Q: The target is a nucleotidyltransferase from Pseudomonadota: MALRVPQDKLKKLCRRYHIRKLAVFGSAARGELGPRSDVDLMVEFEPNRAPSLWDAPAVDKAFSALFGNRPVDLVPPEVMRNPYRRRTIARDLKVLYEAK

The starting nanobody, numbered sequentially along its chain, is: EVQLVESGGGLVQPGGSLRLSCAASGFPFTRLVMAWFRQAPGKEREFVAESRSEDDINYGASVVGRFTMSRDDSKNTVYLQMNSLRAEDTAVYYCAAARILTGLRVDIYWGQGTLVTVSS

In silico complex, binder last:
Amino acid sequence: MALRVPQDKLKKLCRRYHIRKLAVFGSAARGELGPRSDVDLMVEFEPNRAPSLWDAPAVDKAFSALFGNRPVDLVPPEVMRNPYRRRTIARDLKVLYEAK
Amino acid sequence: EVQLVESGGGLVQPGGSLRLSCAASGFPFTRLVMAWFRQAPGKEREFVAESRSEDDINYGASVVGRFTMSRDDSKNTVYLQMNSLRAEDTAVYYCAAARILTGLRVDIYWGQGTLVTVSS
Repeated sequence: MALRVPQDKLKKLCRRYHIRKLAVFGSAARGELGPRSDVDLMVEFEPNRAPSLWDAPAVDKAFSALFGNRPVDLVPPEVMRNPYRRRTIARDLKVLYEAK
Repeated sequence: EVQLVESGGGLVQPGGSLRLSCAASGFPFTRLVMAWFRQAPGKEREFVAESRSEDDINYGASVVGRFTMSRDDSKNTVYLQMNSLRAEDTAVYYCAAARILTGLRVDIYWGQGTLVTVSS
């Protein structure tokens, strides 16, 4: 990951939004971030605890702030249903947080 | 760009009724999720109701049974019928619209708000 992420802040944010698993993929996972590159994040929420539609921009903004105000692309694990996307994403996927 | 215009706010006695309207423009209305929120002085903005379609309407717990949201796609308008009003319903009421782009990316638009005061 090109930017260092404070583990305490990461944990607090994931607990606040009931995130079960958070992973980075794409250029950030490969250490190939450009100065203004988006950070690709796969986010899995605990069952029935995903944020409401109306909370989605706040979640986006909170994770952007965690990654140095970079734009973030938050995607659900359902993107892995596409076999082409699955192969590309799985290659780079790096878990940042997993709830116990 | 989505624009939202609320109307219908005012002063009403406890136990009374009031109907709010919100007209939307600037985007195909049937592709918007519409909602009402409210914010009382010194409190955080509170969800009141949302409409994903004319037949898909959900309410916040504090207003269930007293408020009815409706949606008229032919007029690009949503309504909030507020019955059995209480002092704690006093707030600025905001119309909101959500345009879902992809996955977790949502653009949200807010009206300027309309004041509802419930007082003797």

A: Every structure here is modeled, and every verdict on binding is a prediction from a computed interface score, not a measurement.

Q: The first step is L104->F in the binder's CDR3, where leucine rests against the target's F45 and L74. How does it fare?

A: It is superior by the score and becomes the working design. Phenylalanine keeps both contacts and also reaches target P51, A56 and V59, while binder V106 picks up target P57. The ring probably covers more of this hydrophobic patch than leucine does in the starting loop.

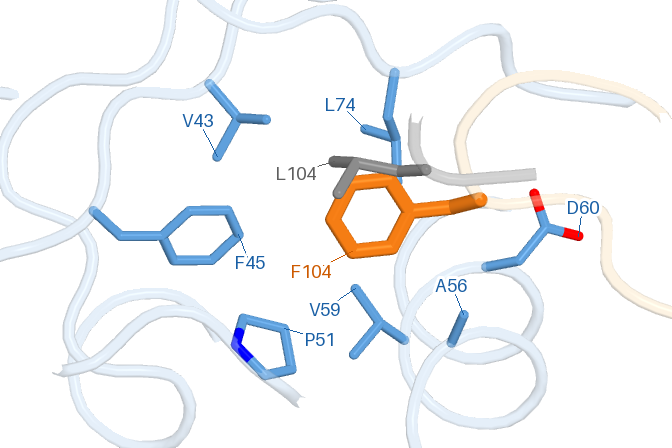
Binder L104->F among target F45, P51, A56, V59 and L74, with the old side chain gray, the new one orange and target residues blue. These views use one predicted model apiece and draw its polar contacts as dashes; a bond that most other predictions lack is treated as absent in the text.

Q: Next come A97->R and F104->I in CDR3. The alanine only grazes target W54, while the phenylalanine covers the patch around target F45. What happens?

A: The pair is far inferior by the score and is dropped. R97 still only grazes W54. I104 makes a backbone-to-backbone hydrogen bond with target L74, but its packing shrinks to F45 and L74, and binder A98 and I100 lose target L53. Reduced hydrophobic contact is a plausible cause, though the arginine may contribute.

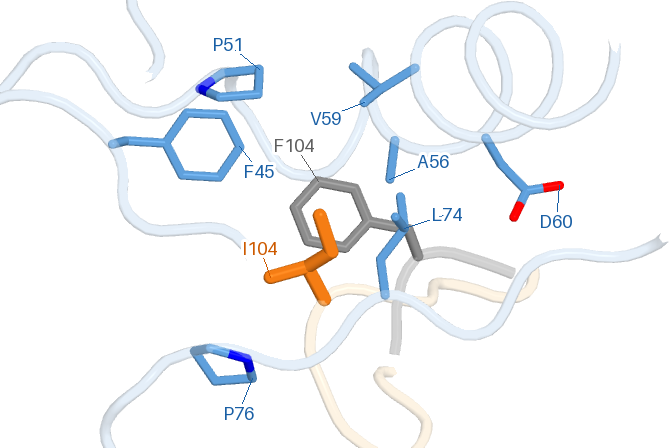
Binder F104->I beside target F45, P51, A56, V59 and L74.

Q: What about F104->W with R105->Y? Binder F104 sits on that same patch, and R105 forms a salt bridge with target D38 and a hydrogen bond to the backbone of target V72.

A: By the score this is inferior, so the working design stands. Tryptophan touches the same residues as phenylalanine. Tyrosine keeps the backbone bond but cannot form the salt bridge, and binder A98, I100 and V106 all lose target L53. Either the missing charge or a loop displaced by two bulky rings could explain the result.

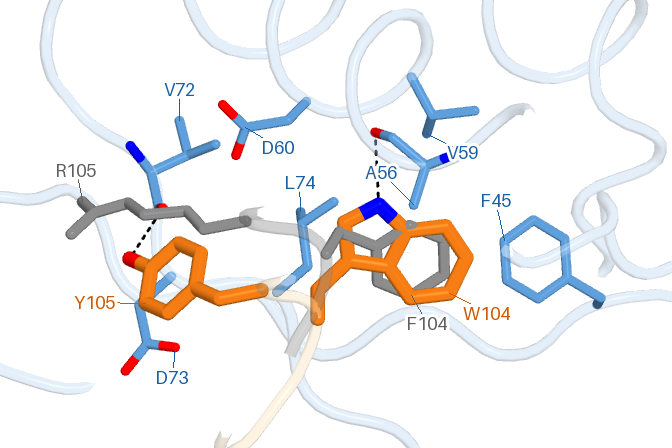
Binder F104->W and R105->Y near target F45, A56, V59, V72 and L74.

Q: Suppose A35->W in CDR1 is paired with R105->N. The alanine lies against target W54, and the arginine bonds to target D38 and V72.

A: That variant is far inferior by the score and is set aside. It has no reliable modeled placement, so its contacts are unknown. Tryptophan at binder position 35 may take up the space that target W54 needs, but that cannot be separated from the loss of charge at 105.

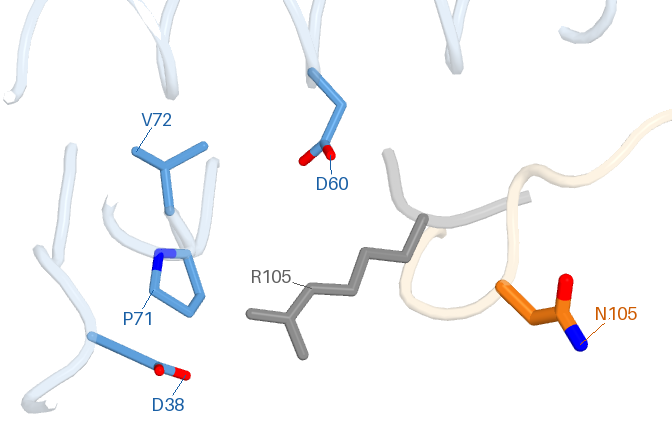
Binder R105->N laid onto the earlier design's pose, with target D38, D60, P71 and V72.

Q: Elsewhere in CDR3, T102 has no lasting contact with the target, and G103 just brushes target L74. What do T102->H and G103->F do?

A: They give a design that is superior by the score, and both are carried forward. H102 hydrogen-bonds to target D73, and F103 lies against target V75, P76 and V79, although binder F104 gives up target P51 and V59. Glycine has no side chain, so the ring probably buries nonpolar surface that was left uncovered. This step alone cannot divide the credit.

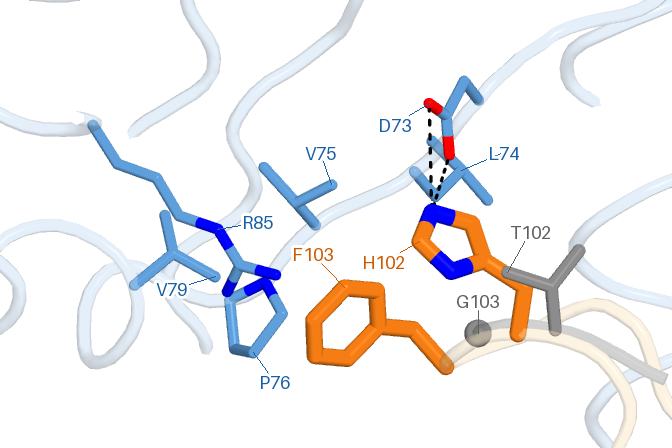
Binder T102->H and G103->F alongside target D73, L74, V75, P76 and V79.

Q: In CDR2, R52 makes only glancing contact with target L53. How does R52->H compare?

A: It is about level by the score, and the working design keeps arginine. Histidine finds no steady partner on the target, which suggests that neither side chain contributes much here.

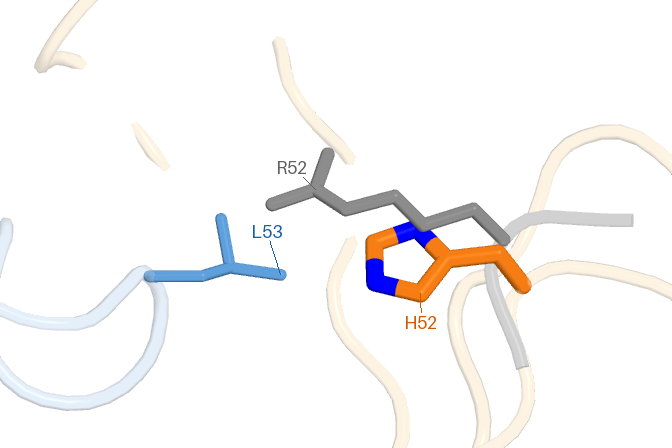
Binder R52->H near target L53.

Q: Now take F104->L with R105->K. Binder F104 currently touches target V43, F45, A56 and L74, while R105 still bonds to target D38 and V72.

A: The combination is superior by the score and becomes the working design. L104 holds F45, A56 and L74, and binder F103 gains V43 and L74. K105 keeps the V72 backbone bond, but now lies against target D60 and makes its salt bridge there. Binder A98 and I100 lose target L53, and binder H102 loses its bond to target D73.

Leucine is back at 104, but with a different neighbor. With a ring at 103, a smaller residue at 104 may let the two share the surface, and lysine may suit D60. Neither substitution is isolated here.

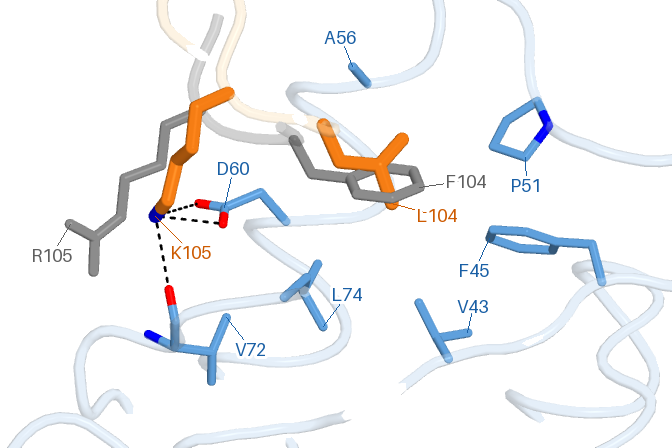
Binder F104->L and R105->K among target V43, F45, A56, D60, V72 and L74.

Q: In CDR1, V33 touches target L53 and W54, and A35 also touches W54. What comes of V33->E with A35->W?

A: The result is far inferior by the score, and neither is kept. The prediction settles on no trustworthy arrangement of the complex. A charge beside nonpolar side chains and a large ring in a small space are both plausible problems. Both variants carrying A35->W behave this way, though each has a second change.

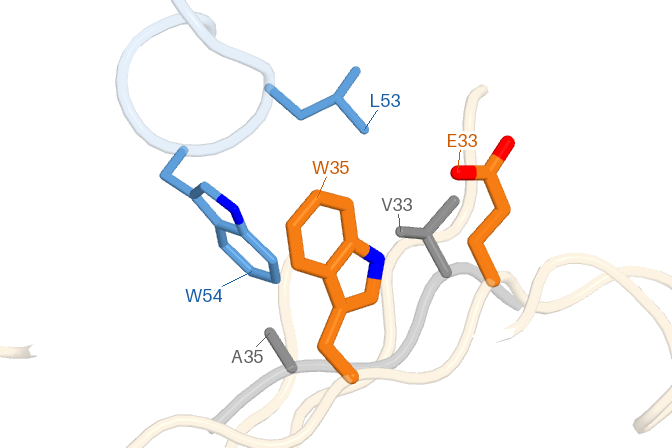
Binder V33->E and A35->W with target L53 and W54.

Q: And R52->G with L104->V? The arginine skims target L53, and the leucine meets target F45, A56 and L74.

A: By the score the variant is far inferior, so it is discarded. G52 has no stable contact, and V104 retains only L74. Valine is probably too short to span the patch, although glycine could also loosen CDR2.

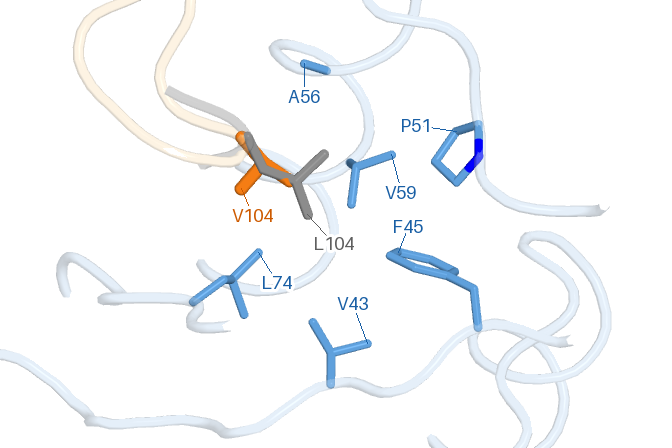
Binder L104->V facing target F45, A56 and L74.

Q: Binder H102 now only brushes target D73. What does H102->G do by itself?

A: The score is essentially unchanged, and histidine stays. Glycine makes no steady contact, so the histidine side chain appears dispensable in this design. That points to F103 as the likelier source of the gain when the two arrived together.

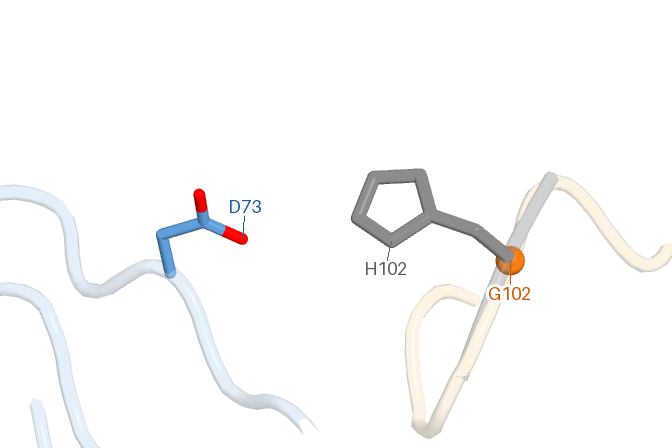
Binder H102->G next to target D73.

Q: The next step combines F103->R and K105->R. The ring contacts target V43, L74, V75 and P76, and the lysine bonds to target D60 and V72. How does it rank?

A: It ranks far inferior by the score, leaving the working design as it is. R103 touches only P76. R105 keeps the V72 backbone bond but makes no salt bridge, and binder L104 loses target A56. Arginine seems a poor replacement for a ring on this nonpolar surface, and keeping a positive charge at 105 does not guarantee the D60 pairing.

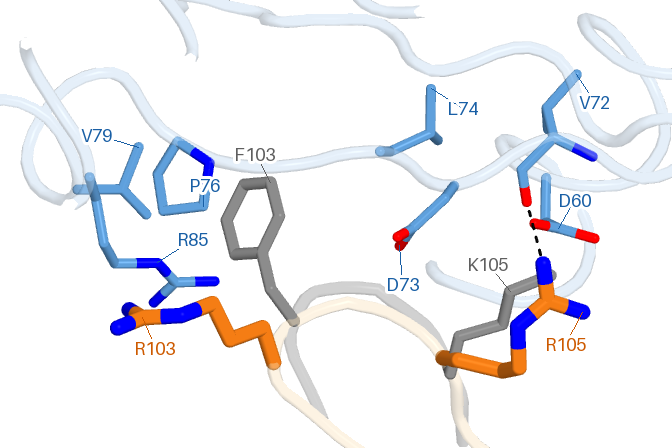
Binder F103->R and K105->R near target D60, V72, L74 and P76.

Q: What of V33->I in CDR1 with I108->K in CDR3? The valine sits against target L53 and W54, and the isoleucine against target W54 and P57.

A: This pair is inferior by the score and is not adopted. I33 keeps L53 but loses W54. K108 retains both contacts and adds a hydrogen bond to the W54 backbone, while binder V106 gains P57. Those additions may be outweighed by a poorer fit around W54, or by the cost of a charge in nonpolar surroundings.

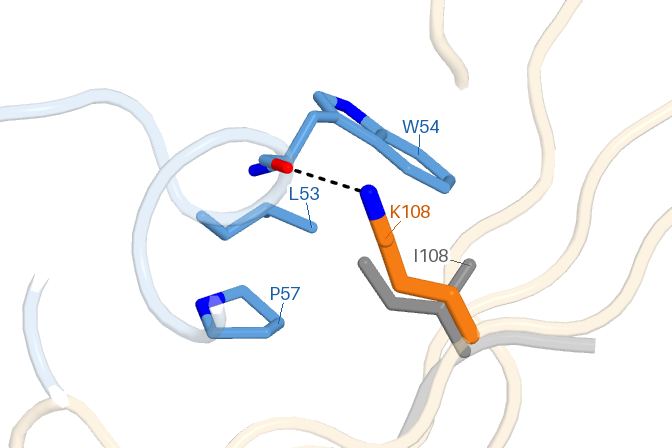
Binder I108->K beside target L53, W54 and P57.

Q: Consider A96->W with F103->S, both in CDR3. The alanine touches target W54, and the phenylalanine covers target V43 and L74 through P76.

A: The variant is far inferior by the score and goes no further. Its position on the target is too uncertain to assign contacts. Tryptophan could crowd W54, while a small polar serine would give up the ring's packing, and either might be enough.

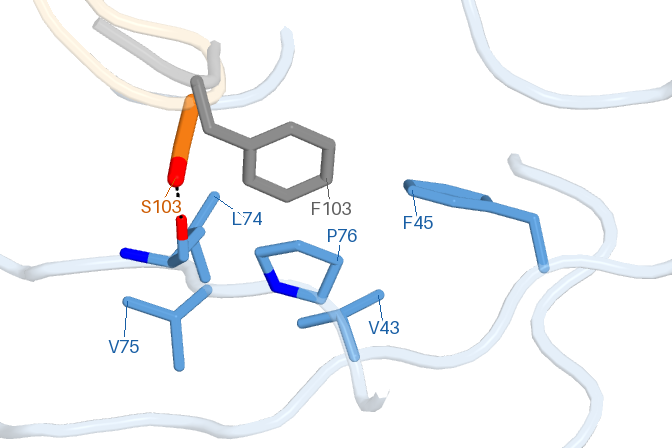
Binder F103->S with target V43, L74, V75 and P76.

Q: What if F103->L comes with L104->Y? Binder F103 has those same contacts, and L104 touches target F45, A56 and L74.

A: That arrangement is inferior by the score, so F103 and L104 remain. Y104 touches the same residues as the leucine it replaces, but L103 reaches only target P76. Binder A98 and I100 regain target L53 without making up the difference. A ring at 104 apparently does not compensate for removing the one at 103, and tyrosine's hydroxyl may carry its own cost.

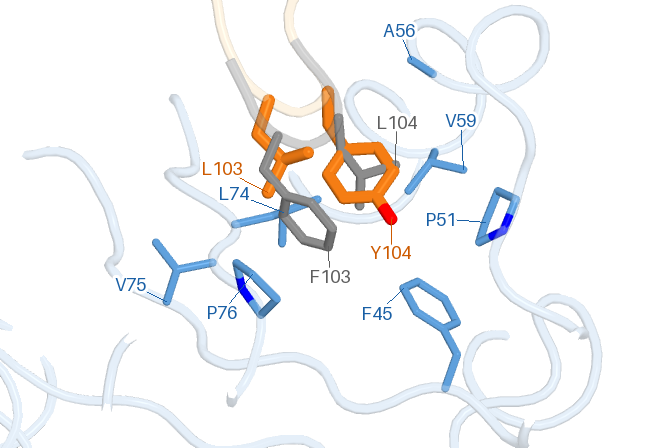
Binder F103->L and L104->Y among target F45, A56, L74, V75 and P76.

Q: How does L104->Q do alone, given the leucine's contacts with target F45, A56 and L74?

A: It comes out inferior by the score, and leucine is retained. Glutamine still meets F45 and L74 but misses A56. As a single substitution, it ties the loss to position 104, probably because a polar amide suits this hydrophobic patch less well.

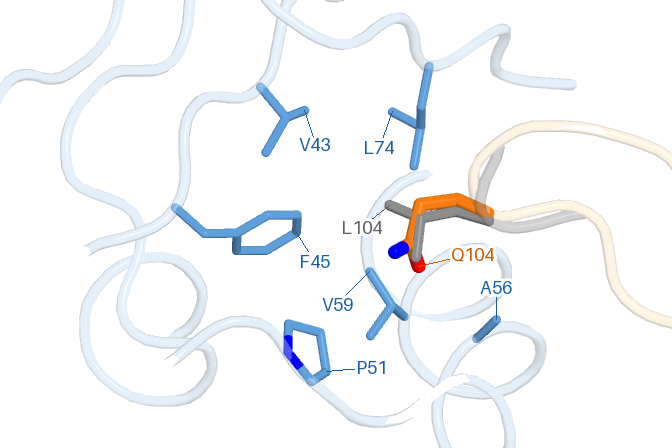
Binder L104->Q facing target F45, A56 and L74.

Q: And A96->P with F103->L? The alanine lies against target W54, and the ring against target V43, L74, V75 and P76.

A: Together they are far inferior by the score and are not kept. P96 still touches W54, but L103 again holds only P76, and binder L104 loses target A56. Thinner packing probably contributes. Proline may also distort the backbone at the base of CDR3, which the contacts do not reveal.

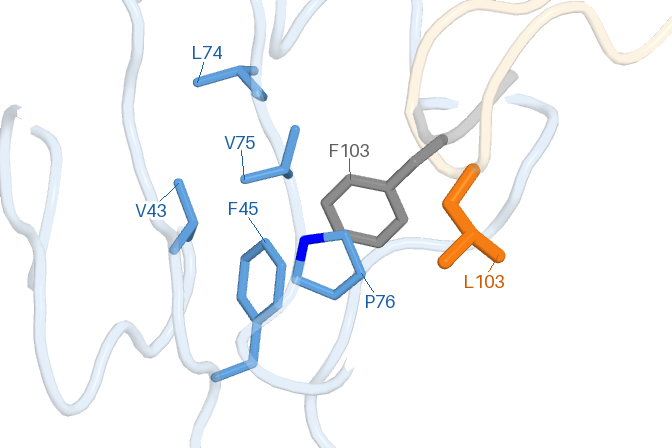
Binder F103->L beside target V43, L74, V75 and P76.

Q: Which design is best overall?

A: It is the working design carrying T102->H, G103->F and R105->K, with position 104 back at its original leucine. It is far superior to the start by the score, and its interface is predicted with confidence.

Its sequence is: EVQLVESGGGLVQPGGSLRLSCAASGFPFTRLVMAWFRQAPGKEREFVAESRSEDDINYGASVVGRFTMSRDDSKNTVYLQMNSLRAEDTAVYYCAAARILHFLKVDIYWGQGTLVTVSS

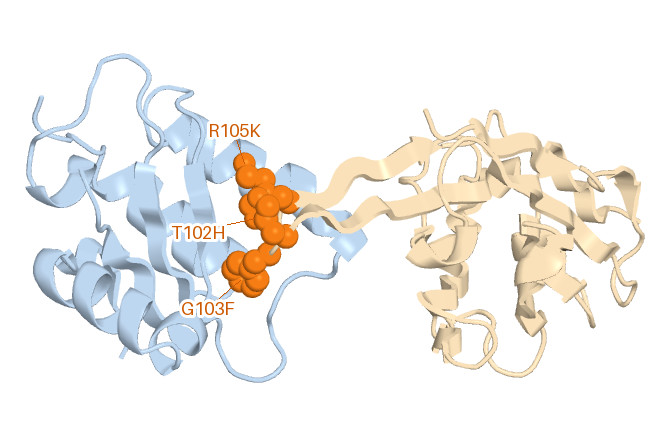
The whole final complex, with the target pale blue, the binder pale orange and side chains that differ from the start as orange spheres.

Q: What does this target want from a binder?

A: The predictions favor a close, mostly nonpolar fit around target W54. Binder V33, A35, A96, A98 and I108 surround it together with framework F37 and F47, and binder E50 supplies a hydrogen bond. Nearby, binder V106 covers target L53 and A56. Keeping alanine at 35 and 96 and uncharged side chains at 33 and 108 looks safest, though the evidence comes from paired substitutions.

They also favor a CDR3 that covers the hydrophobic surface around target L74. That means phenylalanine at 103 against target V43, L74, V75 and P76, with leucine beside it at 104 against target F45, A56 and L74. Lysine at 105 adds a salt bridge to target D60 and a hydrogen bond to the backbone of target V72. Binder positions 52 and 102 seem to matter less, judging by the single substitutions.

The predictions disfavor designs with tryptophan at 35 or 96, proline at 96, a smaller or charged replacement for the ring at 103, or a polar or beta-branched side chain at 104.